Mutations at the interface of a nanobody and an HTH araC/xylS-type domain-containing protein

The binder, a nanobody, covers a mostly helical surface of an HTH araC/xylS-type domain-containing protein from Pseudomonadota. Two stretches of the target chain form this surface, mixing charged and polar side chains with alanines, leucines and a proline.

Target sequence: MIRFINCFRRRADVSPEEFRRHWSDPQFAALVERIVKATGAKRSTRNLSLQLPDINERLMQERGQEEPFDAVLEYWWDNARDLMAALGSPEGEKLLAEMRRLQESFVDFPRSRAFFTEAN

Starting nanobody: EVQLVESGGGLVQAGESLRLSCAASGSLEDDDLLGWYRQPPGKQREGVAAIIGDDPPKYAESVKGRFAISKANAKNTVYLQMNSLRPEDTAVYYCKVFDSAGIYWGQGTQVTVSS

The two are predicted to dock like this:
């Protein structure tokens, strides 16, 4: 089981309320579901970070961590080969471009992170 | 390139229905992301409904069960059926097409729901 984990930071000119409005946008949900269908993902999740200022401040001070991400998007697959083939196709390239343009208005890409994990 | 023209807005009473239409000047592709947005007075524009291909449509929670998005590819047209309208649905409604080449917006159509 392979997981894609994308951790987002909001743009500096986007308030937390504005970020949540984009996160709730039906177009975002529709595009996520289309990516699930086109790539054969088994599951997707979209979660906003909780606003826990006292706990967050302690983690930053005690562990030297940067501020928490604003949200997390995950996709789950059985294997990576089918995913890469789908994303390399004309439809896959179009879906990536659409997702990027949707996220540009509220996501700070340089301060965001994306990675794959394997499940044991 | 796609040009979008909304129509069907107007003044209605609470509880009534309206159907908005958005005519596209170019062909709409199945994998184009189509949507309706609205901008209430003094507020930021917010997403209302979206559809891509034959996938189930997605809706904002505030309109789920009352609004329905649909498309007629042969007519290059996107619709928004708005039922059980409430005063808080008052806004300028915008059609949006999102494809790999860009984002295209309509000019907007005013919907006013009086109580």

Numbering is sequential along each chain and follows no antibody scheme. Structures and outcomes alike are computed predictions, unconfirmed by experiment.

In the starting model, binder L33, Y37, A50 and K96 gather around target Q27. In CDR2, binder I52 and K58 lie along the target helix running from P26 to R34, and binder D55 pairs with target R34 and K37. Binder D31 and D32 in CDR1 form salt bridges with target K94, while CDR3 covers the target from K94 to L102.

The mutant K96F, in CDR3, ranks far worse than the starting design. The original lysine hydrogen-bonds to target Q27 and rests against it, whereas the mutant cannot be placed reliably on the target. Phenylalanine has a rigid ring and no side-chain donor, so it plausibly makes a poor partner for the glutamine amide.

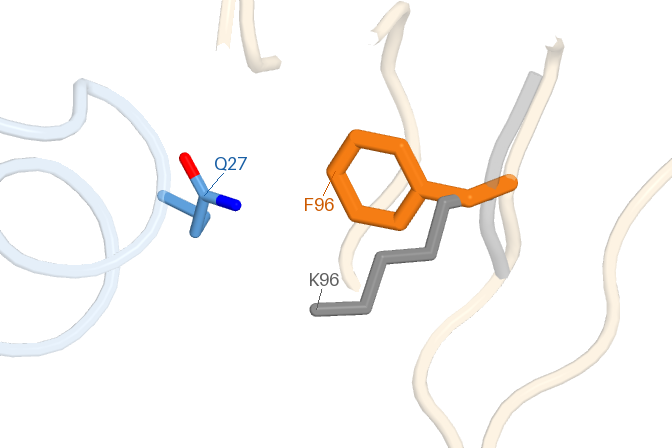
K96F beside target Q27, with the old side chain in gray, the new one in orange and the target in blue. In every panel, a dashed line is a polar contact in that particular model; the text counts only contacts that most of the models share.

With L33T, in CDR1, the modelled interface deteriorates sharply. Leucine lies against target Q27 and L31, and the threonine mutant has no dependable binding position from which to read new contacts. Threonine is shorter and branches next to the backbone, a shape that may fit this site poorly.

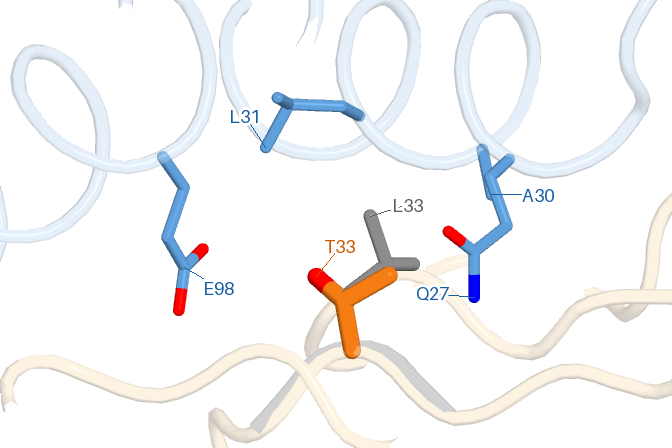
L33T laid onto the earlier design's pose, with target Q27, A30, L31 and E98.

K58V, in CDR2, is predicted to weaken binding greatly. The lysine stretches across target P26, A29, A30 and E33, and with valine the position of the nanobody becomes uncertain. A short, branched side chain probably cannot span this patch, and it brings no positive charge to the neighborhood of target E33.

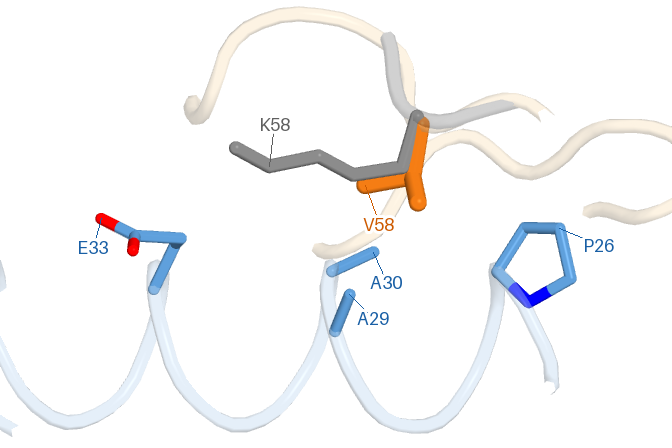
K58V superimposed on the earlier pose, with target P26, A29, A30 and E33.

The double mutant L33F/D99S ranks far below the starting design. Binder L33 originally contacts target Q27 and L31, while binder D99 in CDR3 only grazes target E98. No trustworthy arrangement emerges for the mutant, and the effect of the bulkier ring cannot be separated from that of the lost charge.

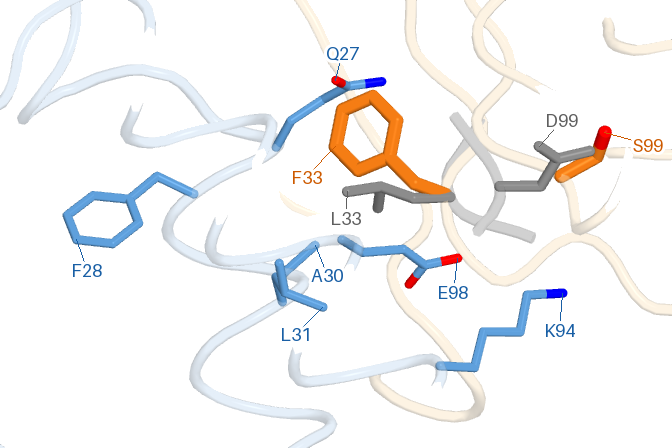
L33F/D99S on the earlier pose, with target Q27, F28, A30, L31, K94 and E98.

The modelled interaction gets much weaker with I52K/K58Y, both in CDR2. Before the change, binder I52 rests on target A30 and R34, and binder K58 covers the adjoining part of that helix. The mutant's placement is unresolved. A new positive charge near target R34 or a broad ring at binder position 58 could each be responsible.

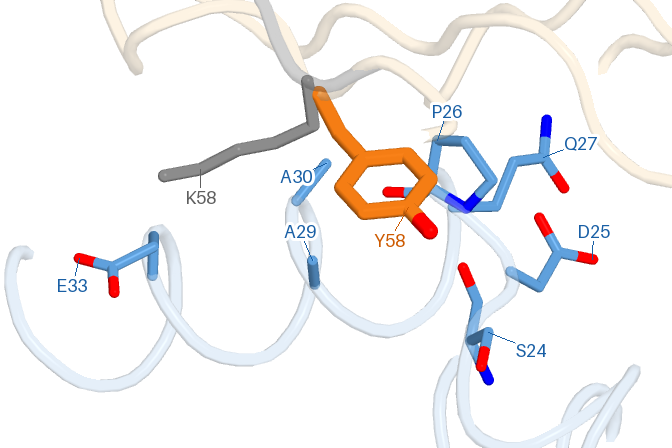
K58Y laid onto the earlier pose, with target residues including P26, A29, A30 and E33.

S100T, in CDR3, leaves the ranking essentially unchanged. Serine and threonine both lie against target K94, so the added methyl group appears to be tolerated without offering anything new. The starting nanobody remains the best design so far.

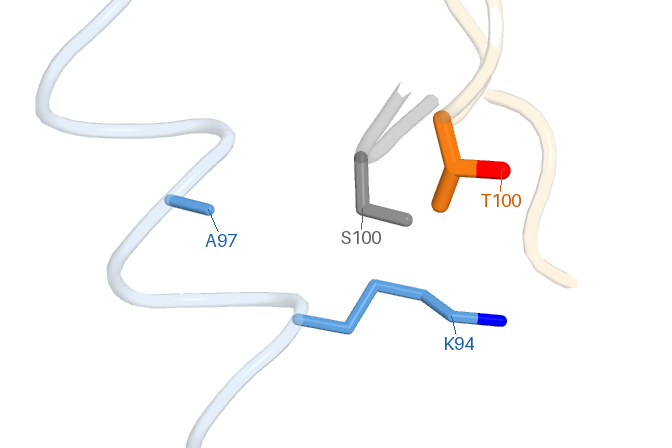
S100T with target K94 and A97.

G102M, also in CDR3, ranks better and becomes the best design so far. Methionine, like the glycine it replaces, makes only marginal contact with target R101, so direct packing does not explain the gain. Nearby, binder S100 acquires a backbone hydrogen bond to target E98. Replacing a flexible glycine may favor a loop shape that allows this bond.

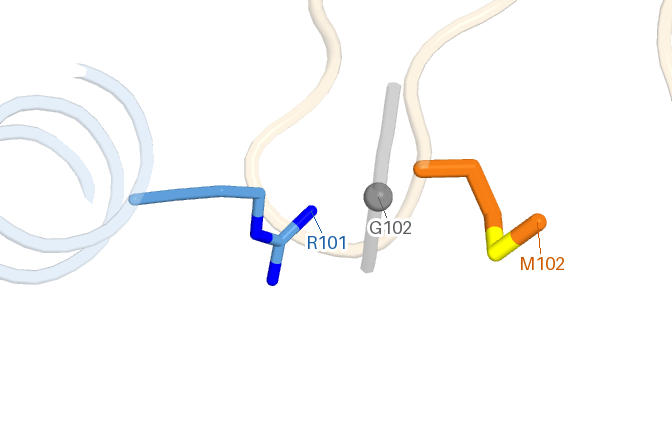
G102M with target R101.

Adding D99K to the G102M design makes no appreciable difference to the ranking, and the mutation is not retained. In that design, binder D99 has a backbone hydrogen bond to target R101, whereas the lysine has no consistent partner. Binder D32 also loses its salt bridge to target K94, and binder S100 loses its contacts with target K94 and E98. These losses leave the unchanged ranking unexplained.

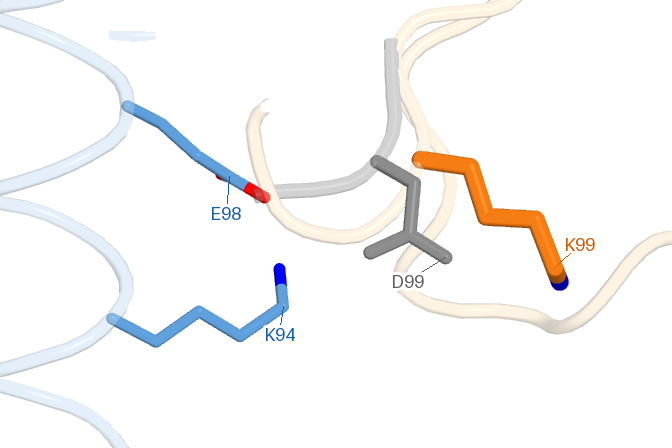
D99K with target K94 and E98.

D32W/L34S, in CDR1, is predicted to weaken binding substantially relative to the G102M design. The tryptophan gives up the aspartate's salt bridge to target K94 and finds no stable contact, while binder position 34 just brushes target Q27 with either side chain. The surrounding charges rearrange: binder E29 pairs with target K94, and binder D31 stops packing there, pairs with target R34 and comes close to the like-charged target E91. Binder S100 loses its contacts with target K94 and E98. Either mutation could have disturbed the loop.

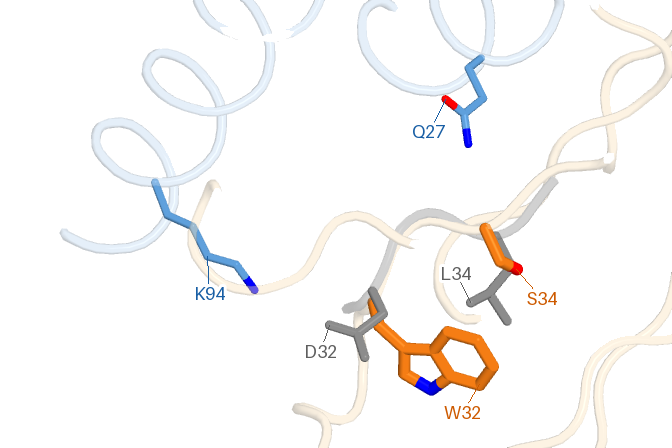
D32W/L34S with target Q27 and K94.

With F98L/D99K, in CDR3, the modelled interface improves, and both mutations join G102M in the best design so far. The phenylalanine contacts target E98 and R101; leucine keeps these and also reaches target L102. Binder K99 gives up the backbone bond to target R101 and scarcely meets target E98. Binder L33 gains a backbone hydrogen bond to target Q27, and binder A101 settles against target A97. The contacts of binder D32 and S100 with target K94 are lost, as is the hydrogen bond from binder Q44 to target R21. Because D99K alone is neutral on the same background, the gain points to F98L, alone or in concert with the lysine. The smaller aliphatic side chain may sit more easily against the helix.

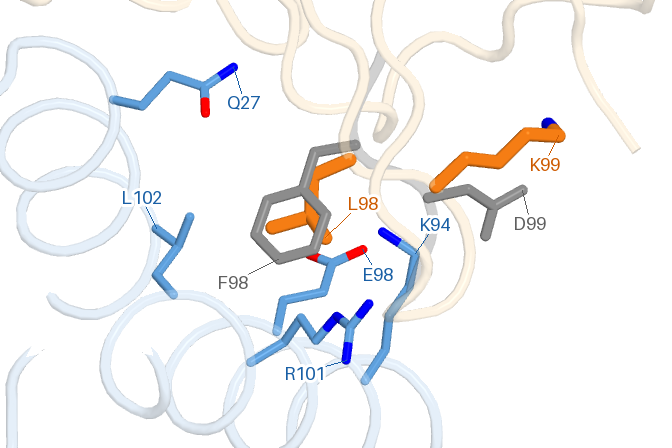
F98L/D99K with target Q27, K94, E98, R101 and L102.

G35D, in CDR1, ranks far worse than the best design so far. Glycine hardly reaches target Q27, while aspartate lies directly against it. Backbone hydrogen bonds disappear between binder L33 and target Q27 and between binder D31 and target K94, and binder Q44 exchanges packing for a hydrogen bond at target R21. A carboxylate in the already enclosed space around target Q27 probably crowds its neighbors and is costly to bury.

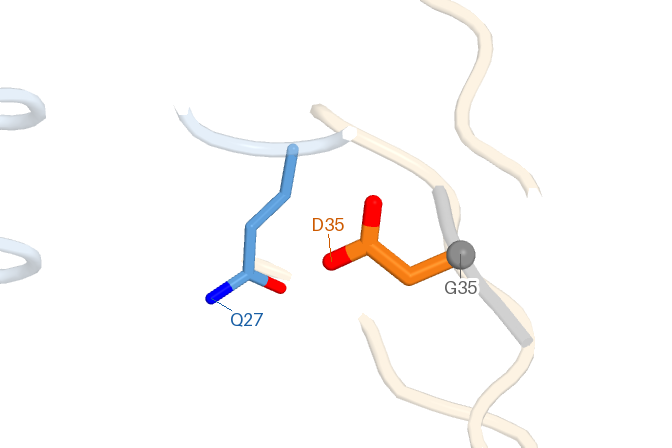
G35D with target Q27.

K58W makes the modelled interaction much weaker. The lysine's contacts with target P26, A29, A30 and E33 give way to a complex too uncertain to interpret. Since both small valine and large tryptophan fare badly, hydrophobic surface alone seems unable to replace a slender, flexible chain with a charged tip.

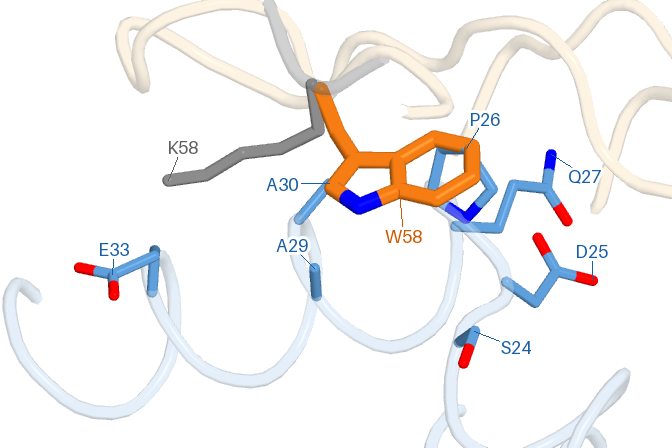
K58W on the earlier pose, with target residues including P26, A29, A30 and E33.

The mutant L33F/A101P ranks worse and is not carried forward. Phenylalanine extends the leucine's packing from target Q27 to A30 and L31, but the backbone hydrogen bond to Q27 is lost. Proline contacts target R101 where alanine contacts target A97. Binder D31 loses its packing and backbone bond at target K94, and binder Y37 no longer rests on target Q27. New polar links, from binder Q44, K58 and S100 to target R21, E33 and E98 respectively, apparently do not compensate. The cost cannot be assigned to either mutation alone.

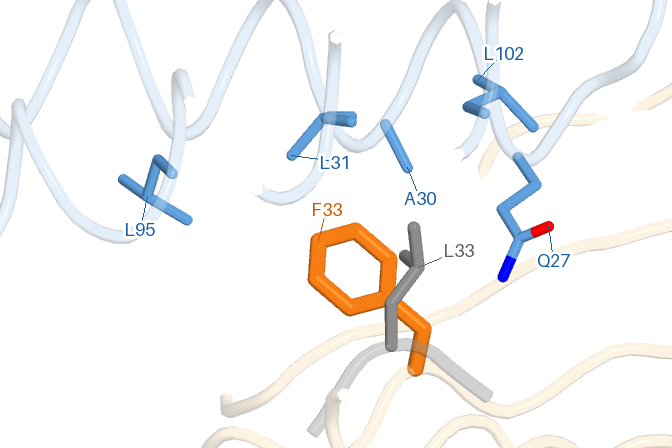
L33F with target Q27, A30, L31, L95 and L102.

For K58W/A101M, predicted binding weakens greatly. The mutations replace the lysine spanning target P26 to E33 and the alanine resting on target A97, and the mutant has no well-defined position. K58W alone is similarly damaging on this background, so the result says little about the methionine.

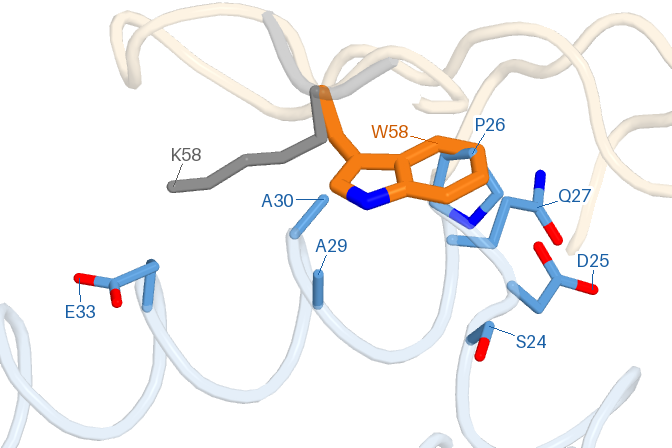
K58W superimposed on the earlier pose, with target S24, D25, P26, Q27, A29, A30 and E33.

L33N/S100E is predicted to strengthen binding, and both mutations enter the best design so far. Asparagine preserves the leucine's packing and backbone bond at target Q27, and adds hydrogen bonds to that residue's side chain and backbone. Binder E100 forms a backbone hydrogen bond to target E98, which the serine only skims. Further backbone bonds link binder K96 to target Q27 and binder A101 to target E98, and binder I52 comes to rest on target A30. Asparagine resembles leucine in shape but can both donate and accept hydrogen bonds, which plausibly suits a glutamine partner. Neither mutation is tested alone, however, so the credit belongs to the pair.

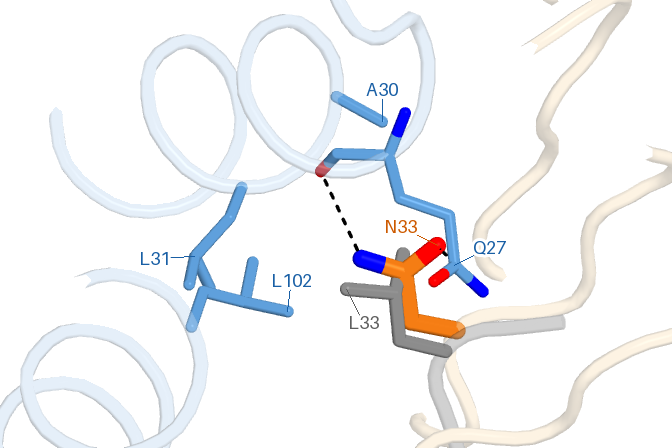
L33N with target Q27, A30, L31 and L102.

With N33R/L34M, the modelled interface deteriorates severely. The mutant replaces the asparagine bonded to target Q27 and a leucine that only borders it, and its orientation on the target is unreliable. Arginine may be too long for this enclosed site, although methionine could also alter the nanobody's own packing.

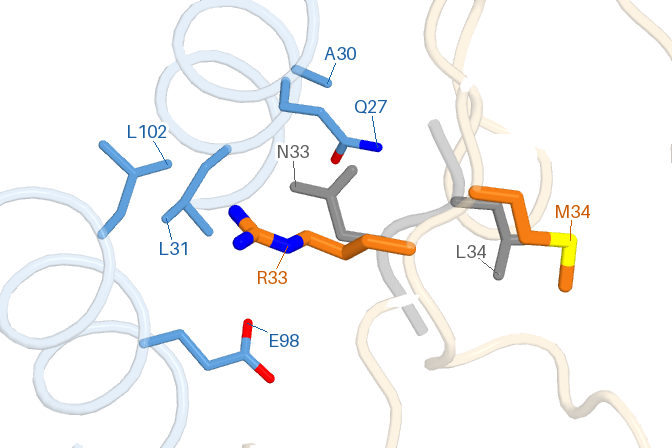
N33R/L34M on the earlier pose, with target Q27, A30, L31, E98 and L102.

The best design overall carries L33N/F98L/D99K/S100E/G102M. It ranks far better than the starting nanobody, and its interface is predicted with confidence.

Final nanobody: EVQLVESGGGLVQAGESLRLSCAASGSLEDDDNLGWYRQPPGKQREGVAAIIGDDPPKYAESVKGRFAISKANAKNTVYLQMNSLRPEDTAVYYCKVLKEAMIYWGQGTQVTVSS

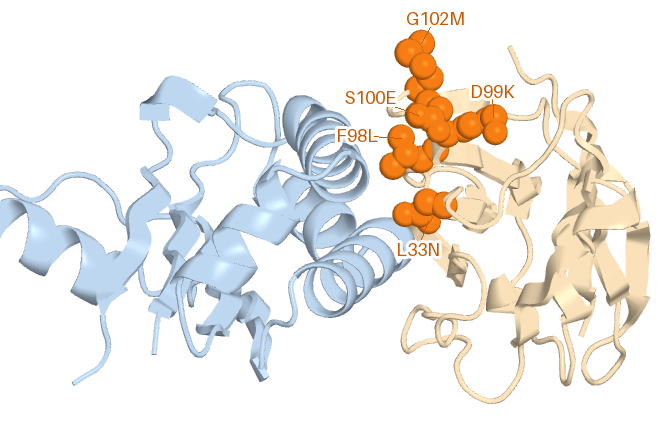
The whole final complex, with the target in pale blue, the binder in pale orange and side chains that differ from the start as orange spheres.

The predictions favor a binder that surrounds target Q27 with hydrogen-bonding partners, here binder N33, Y37 and K96, with glycine leaving room at binder position 35. Along the same helix they favor lysine at binder position 58. Binder I52 packs beside it, and the acidic binder residues D55 and D31 pair with target R34 and K37 and with target K94 respectively, although neither aspartate is tested by mutation. On the other helix, the preferred CDR3 places L98 against target E98 and L102, uses E100 and A101 for backbone bonds to target E98, and has methionine in place of glycine at position 102.

The predictions disfavor phenylalanine at binder position 96, aspartate at 35, threonine at 33, and valine or tryptophan at 58. Phenylalanine or arginine at 33, I52K/K58Y and D32W/L34S also fare poorly, with evidence only from double mutants. Overall, the modelled surface prefers well-fitted polar side chains and compact packing to added aromatic bulk.